Student: The target is a C-type lysozyme inhibitor domain-containing protein from Bacteroidota: MRHTYLFVLLTFVATSISTSCIKEKETQPMSCVLETANAVFTEASIEVTYTLEVSGDYQVASFYYYDETGKVIIENPTGPSSITVALTNQKLLKAGAEGSVKTGAMKVSYTAQTNTNLYTGSDQCVQTTQ

The starting binder is an antibody Fv: VH: EVQLVESGGALVQPGRSLRLSCAASGFTFSSYAMHWVRQAPGKGLEWVSGITGSSSRTGYADSVKGRFTISRDNAKNSLYLQVNSLRAEDTALYYCVKPDNLNTGPDNAGYYLAYWGQGTLVTVSS VL: DIVMTQFPLSLPVTPGEPASISCRSSQSSGFSSSDKELDWYLQKPGQSPQLLIYLASNRASGVPDRFSGSGSGTDFTLKISRVEAEDVGVYYCMQNERYRTFGQGTRLEIK

This is the structural model for those sequences.
Amino acid sequence: MRHTYLFVLLTFVATSISTSCIKEKETQPMSCVLETANAVFTEASIEVTYTLEVSGDYQVASFYYYDETGKVIIENPTGPSSITVALTNQKLLKAGAEGSVKTGAMKVSYTAQTNTNLYTGSDQCVQTTQ
Amino acid sequence: EVQLVESGGALVQPGRSLRLSCAASGFTFSSYAMHWVRQAPGKGLEWVSGITGSSSRTGYADSVKGRFTISRDNAKNSLYLQVNSLRAEDTALYYCVKPDNLNTGPDNAGYYLAYWGQGTLVTVSS
Amino acid sequence: DIVMTQFPLSLPVTPGEPASISCRSSQSSGFSSSDKELDWYLQKPGQSPQLLIYLASNRASGVPDRFSGSGSGTDFTLKISRVEAEDVGVYYCMQNERYRTFGQGTRLEIK
């Protein structure tokens, strides 16, 4: 009887421990608000490429950049984007995004190369599991 | 001198269409994005649509998406707004608007609606 | 989807006295650390709108020093230090942090 009760207690404890042991480390989504530093070009015109990069477990609520009409917003982009615009009188170079990541990354950037200058900017949000 | 002269507004029945025009002068038209902004009689301002200098991109307010089409003819220095499936709430004075920017550094680079025409009146009434 | 709310909607002012107009956004955009993409326009009676203030606080060319703008985030203010008869009209704020939306307007009148 002593061994039988101890075995039953160990079985219940082992079963409870096994049930508790399937409790996983759950990574919570991290809120991401991305904004590149402002840059202002001096050339009469440039061609700029704005890029949204994503990886892993992410959600992008919006991605924005500046073109000749001002701020342009793409709602709920489904994946990465690369957009090239010609700018003349709108001199501001800027992009941003809102969203979240669990185990993954979101990055916004721009690049413009001229004969005399290179304009770049980026911002990113990264979360990895422990 | 920047000049913007709108035309094509009329009294029309609901469900009809109009083409609004804006003749631009006094600046290099093809180098600037252009906008339409409207104002219902006795009401406030509502941004309607915008287009890049090369027509590579257009934008619309949710209230007009799918019904209005902005376009331009850079050879004629002209901006257009095709307004389809007109509703009573589209009754407004429609302004042609040229943006501009100021740039004294990254923190002071602004894009704003600088020059406005006198508008063309669209009245939608049964 | 940002709604801009102006207060007051009607502003009677005695000439020579100060005036203040508030503009509040329904939310911070979350895109800009300063949230300062807010412009002010004046529409004088029978005229088209004209730009007064851009980026919350910068006066447009030819705008008198008695006009000033301030604010960031969700709360913005236009002040006129001493109202003149030529200042009569409807004042609009416009945000372009997320799309472009105007406030409903504040009618400034001489009483």

Where do they meet?

Tutor: The structures and binding effects here are all computed and would need experimental confirmation. H: and L: mark the binder's heavy and light chains, target residues have no prefix, and numbering is sequential along each chain.

H:A33, H:T52 and H:Y111 gather around the target's E68–G70 loop, while other heavy-chain residues reach loops around N38 and N89. The light chain meets strand residues including K71, I73 and E98. Each variant is compared with the template, the best design so far.

Student: If we swap in H:R57W and L:S33N, does the binder hold on any differently?

Tutor: Yes, its predicted hold is far weaker. In the template, H:R57 in CDR-H2 grazes Y65 and D67, and L:S33 in CDR-L1 makes a backbone hydrogen bond to E35. The variant has no reliable pose, and neither change can be blamed separately.

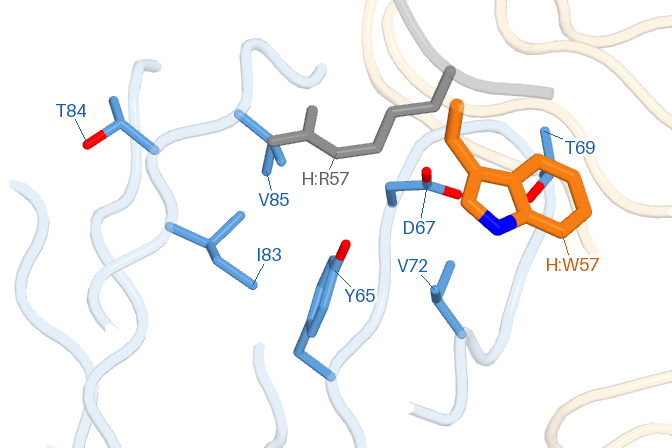
H:R57W overlaid on the template pose, with the old side chain gray, the new one orange, and target residues including Y65 and D67 blue. Here and below, any dashes link polar atoms that lie close in one sampled model; a bond that most other predictions lack is treated as absent in the text.

Student: Does H:P99L damage binding?

Tutor: It doesn't; predicted binding is about the same, so the template stays. This CDR-H3 proline has no steady contact, and leucine only brushes T69. H:N103 gains hydrogen bonds to N38, A39 and K91, while H:S31 and H:Y32 lose theirs at T88 and N89, perhaps an even trade.

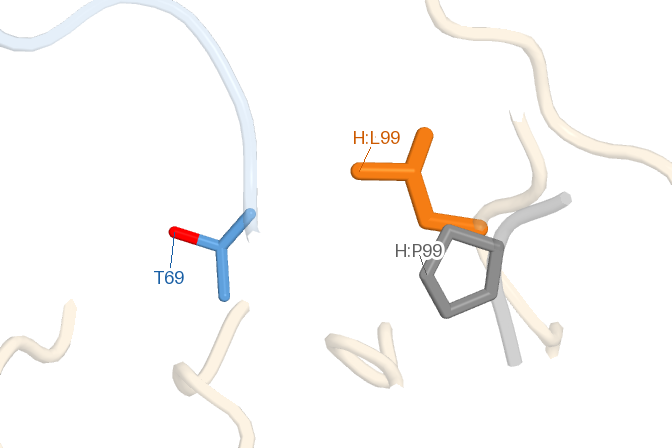
H:P99L beside target T69.

Student: How would you characterise the impact of L:Y99W with L:R100Y on the bound state?

Tutor: It is predicted to be destabilised. In CDR-L3, L:Y99 skims I73 and E75, and L:R100 hydrogen-bonds to the T69 backbone. Losing that bond may matter, but the new contacts are too uncertain to tell.

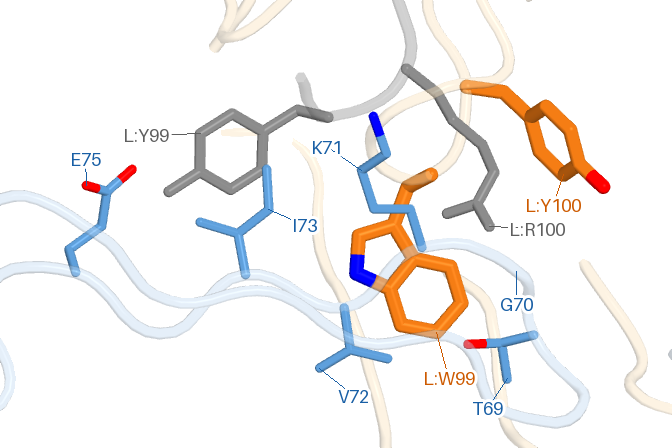
L:Y99W and L:R100Y on the template pose, near T69, I73 and E75.

Student: Would L:Y99W alone likely compromise the hold?

Tutor: Unlikely; the hold is predicted to tighten, and this becomes the template. The larger ring rests against T69, and L:E97 now presses on K71 and I73, although some heavy-chain contacts go. That points to L:R100Y as the harmful change in the previous pair.

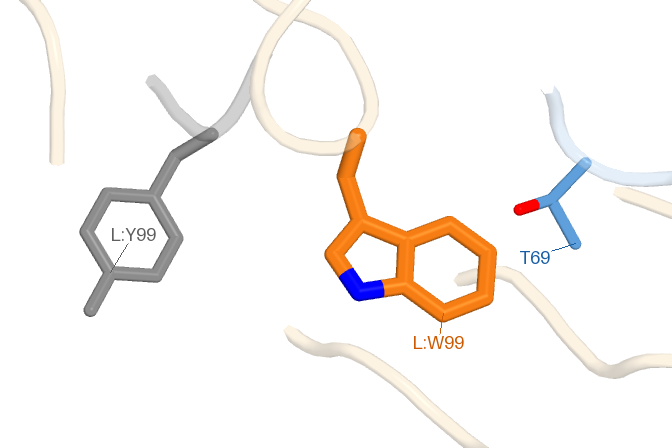
L:Y99W beside T69, with the old binder overlaid on the new pose.

Student: Describe how the variant with H:A109Y and L:R98Y binds compared with the template.

Tutor: It is expected to bind far more weakly, and cannot be placed reliably. H:A109 in CDR-H3 lies against L92, while L:R98 in CDR-L3 rests on I73 and forms a salt bridge with E75. Crowding at the first or lost charge at the second could be responsible.

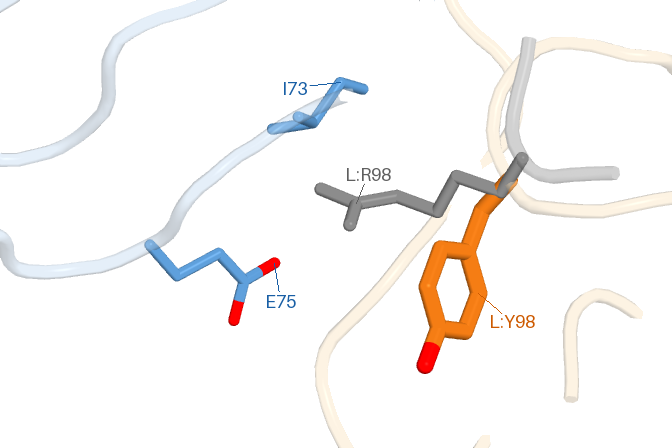
L:R98Y on the template pose, near I73 and E75.

Student: With H:G53P and H:N103D swapped in, is the hold any different?

Tutor: Yes, the modelled hold is much poorer, with no clear pose. H:G53 in CDR-H2 makes a backbone hydrogen bond to E68, whereas H:N103 in CDR-H3 has no steady partner in this template. Proline restricts the backbone and lacks an amide hydrogen, which might break that bond, but the aspartate may contribute too.

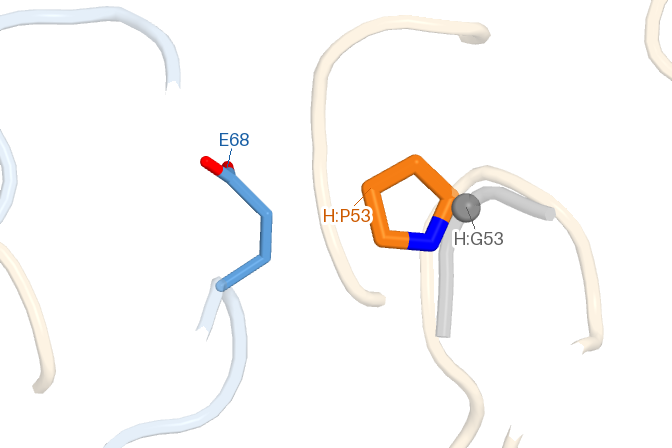
H:G53P beside target E68.

Student: Assess whether H:A33R with L:R100T damages binding.

Tutor: It does; predicted binding suffers greatly, and the pose becomes uncertain. H:A33 in CDR-H1 nestles against E68 and T69, where arginine may not fit. Threonine is also probably too short to replace the bond from L:R100 to the T69 backbone.

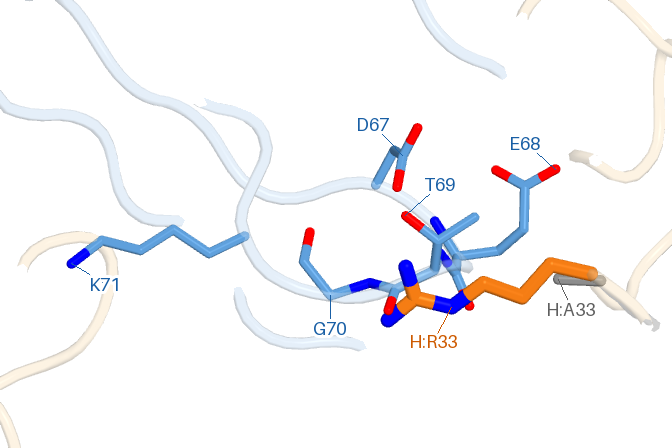
H:A33R on the template pose, near E68 and T69.

Student: What do H:S54K and L:R98I do to the bound state?

Tutor: They strongly destabilise it in the prediction, leaving no dependable pose. H:S54 in CDR-H2 only grazes E68. Isoleucine at L:98 could still touch I73 but cannot pair with E75, a plausible cost that this pair does not isolate.

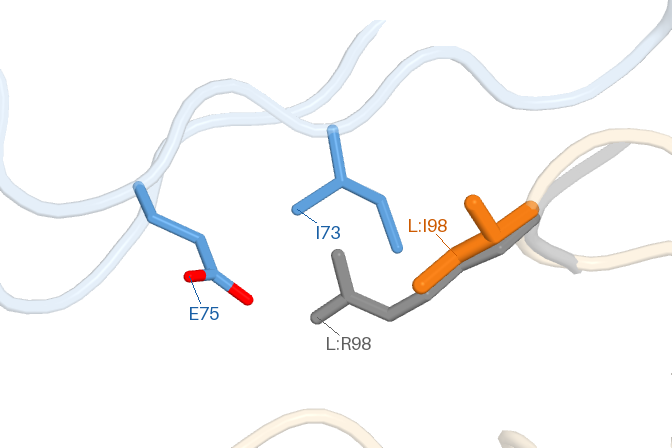
L:R98I on the template pose, near I73 and E75.

Student: Would H:T52R likely compromise the hold?

Tutor: Yes, the predicted loss is large. H:T52 in CDR-H2 sits against E68, and the arginine variant finds no convincing pose. A positive charge looks attractive beside D67 and E68, so the likely problem is room for such a long side chain.

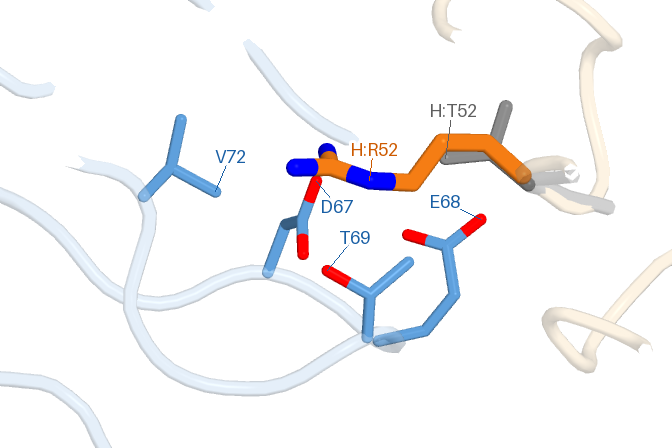
H:T52R on the template pose, near D67, E68 and T69.

Student: How does the H:A33K variant bind compared with the template?

Tutor: Far more weakly, by prediction. Alanine's close contact with E68 and T69 gives way to an uncertain pose. This single change suggests that the position needs a small side chain more than a complementary charge, which also fits the H:A33R variant.

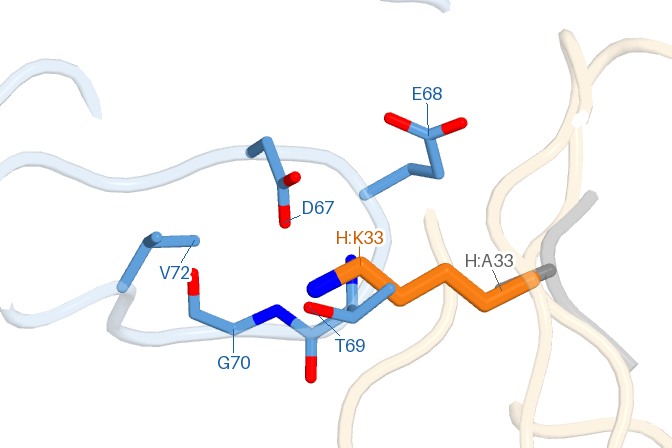
H:A33K on the template pose, near D67, E68 and T69.

Student: If we swap in H:S31Y and L:F31W, does the hold change?

Tutor: Yes, it is predicted to loosen greatly. H:S31 in CDR-H1 touches T88 and makes a backbone hydrogen bond to it, while L:F31 in CDR-L1 lies against S62, Y64 and E98. Both changes add bulk, but without a trustworthy pose the contacts cannot say which matters.

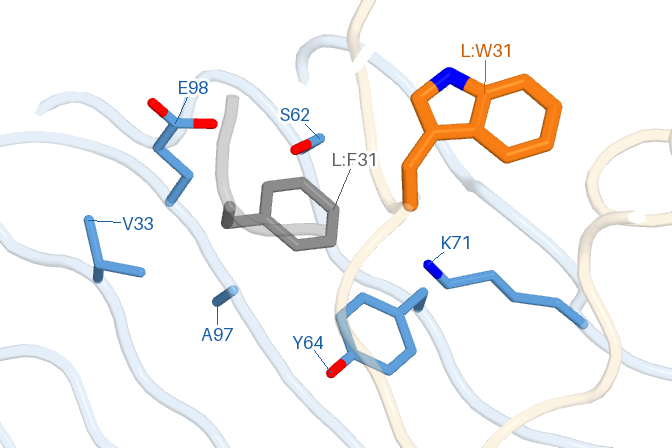
L:F31W on the template pose, near S62, Y64 and E98.

Student: Do H:A33N and H:Y111W damage binding?

Tutor: They do; computed binding suffers badly, and no clear pose emerges. H:A33 contacts E68 and T69, and H:Y111 in CDR-H3 contacts E68 and G70. Enlarging either could crowd the same target loop.

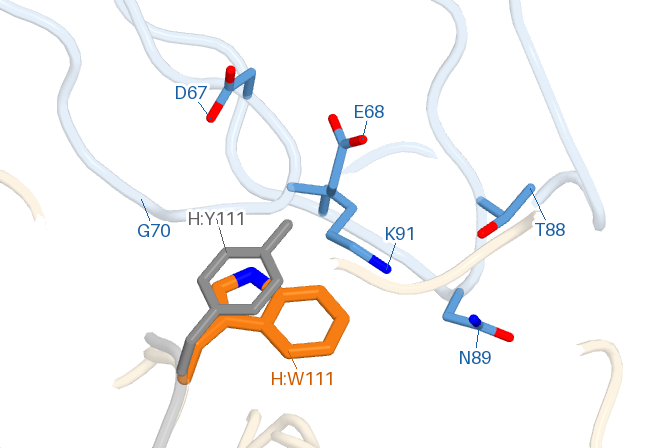
H:Y111W on the template pose, near E68, G70 and K91.

Student: How would you characterise the impact of L:R98Y alone?

Tutor: The modelled bound state is strongly destabilised, with no reliable placement. Arginine offers a flexible stem to I73 and a positive tip to E75, and tyrosine cannot make that salt bridge. This change could account for the earlier result with H:A109Y, whose own effect remains unknown.

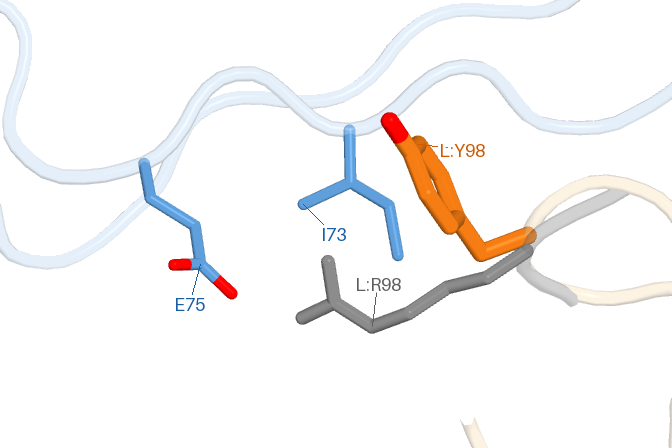
L:R98Y overlaid on the template pose beside I73 and E75.

Student: Would H:P106H with L:R98K likely compromise the hold?

Tutor: Yes, severely, according to the prediction. H:P106 in CDR-H3 rests on N38 and V40, with a backbone hydrogen bond to N38. Histidine may reshape that loop, or lysine, though positive, may not reach E75 as arginine does. The variant's pose is too doubtful to decide.

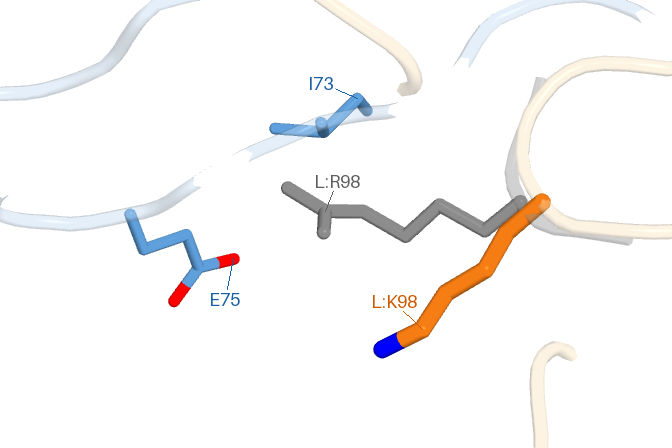
L:R98K beside target I73 and E75.

Student: Describe how the variant with H:N101L and L:G30P binds compared with the template.

Tutor: It is predicted to bind far more tightly, and both changes join the template. In CDR-H3, H:N101 touches N89 and hydrogen-bonds to its backbone; leucine instead settles against V40 and K91. H:S31 and H:Y32 also gain contacts with K91, and H:T52 with T69.

Valine and the hydrocarbon stem of lysine plausibly suit a nonpolar partner. In CDR-L1, L:G30 grazes E98, and proline only adds a light touch on S62, though it may stiffen the loop. Neither change can take sole credit.

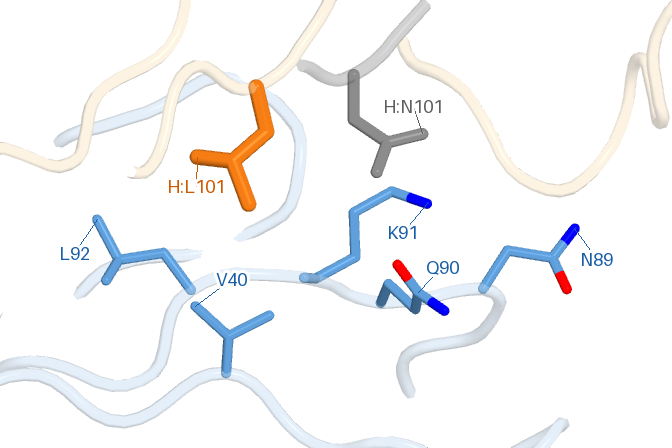
H:N101L among target V40, N89, K91 and L92.

Student: If we swap in H:R57N and L:F31I, does the binder hold on differently?

Tutor: Yes, its expected hold is far weaker, with no settled pose. In this template, H:R57 forms a salt bridge with D67, hydrogen-bonds to T69 and leans on V72, while L:F31 lies against Y64, A97 and E98. Asparagine gives up charge and reach, and isoleucine the aromatic ring; either loss could matter.

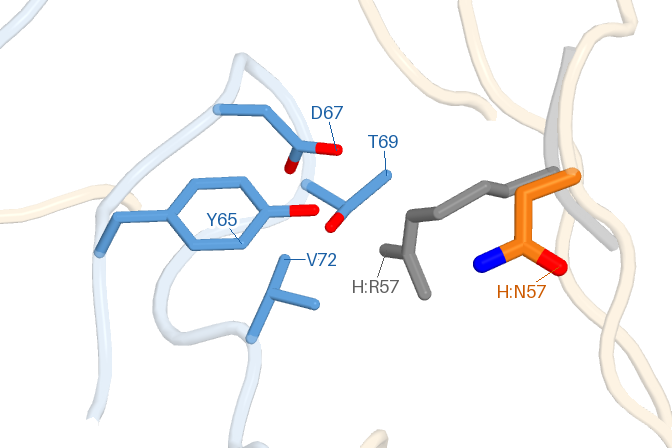
H:R57N on the template pose, near D67, T69 and V72.

Student: Assess whether H:P99L with H:D107E damages binding.

Tutor: It doesn't; predicted binding improves, and both CDR-H3 changes are kept. H:L99 rests on T69, where proline has no steady contact. H:D107 only brushes N38, but the longer glutamate lies against it and hydrogen-bonds to its backbone. H:L101 also gains contact with L92, H:P106 with N38, and H:Y111 with the D67 backbone.

H:P99L alone is neutral on the starting template, but its surroundings now differ, so the gain cannot be assigned to H:D107E alone.

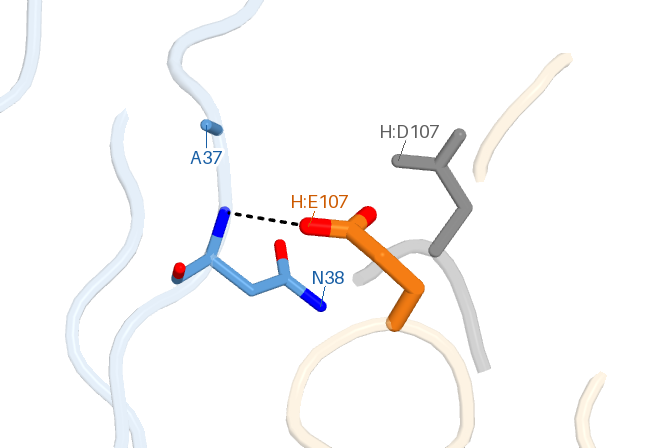
H:D107E beside target A37 and N38.

Student: Which design comes out best overall?

Tutor: The one carrying H:P99L, H:N101L, H:D107E, L:G30P and L:Y99W. It has a confidently modelled interface and is predicted to bind far better than the start: VH: EVQLVESGGALVQPGRSLRLSCAASGFTFSSYAMHWVRQAPGKGLEWVSGITGSSSRTGYADSVKGRFTISRDNAKNSLYLQVNSLRAEDTALYYCVKLDLLNTGPENAGYYLAYWGQGTLVTVSS VL: DIVMTQFPLSLPVTPGEPASISCRSSQSSPFSSSDKELDWYLQKPGQSPQLLIYLASNRASGVPDRFSGSGSGTDFTLKISRVEAEDVGVYYCMQNERWRTFGQGTRLEIK

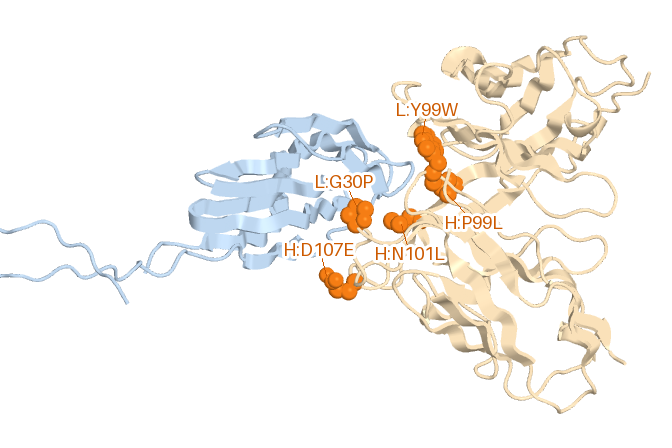
The whole final complex, with the target pale blue, the binder pale orange, and side chains that differ from the start as orange spheres.

Student: What does this target want from a binder?

Tutor: The predictions favor a close fit around the D67–G70 loop: small residues at H:33, H:52 and H:53, tyrosine at H:111, and tryptophan at L:99 with leucine at H:99 against T69. They favor arginines at H:57 for D67, L:98 for E75 and L:100 for the T69 backbone, while acidic L:D35 and L:E97 pair with K71. Nearby, they favor leucine at H:101 against V40, K91 and L92, and glutamate at H:107 reaching N38, though both come from paired changes.

They argue against long positive side chains at H:33 or H:52, however inviting the acidic loop looks, and against tyrosine in place of L:R98 or L:R100. With less certainty, since the evidence comes only from pairs, they also favor leaving H:G53, H:R57, H:P106, H:Y111 and L:F31 as they are.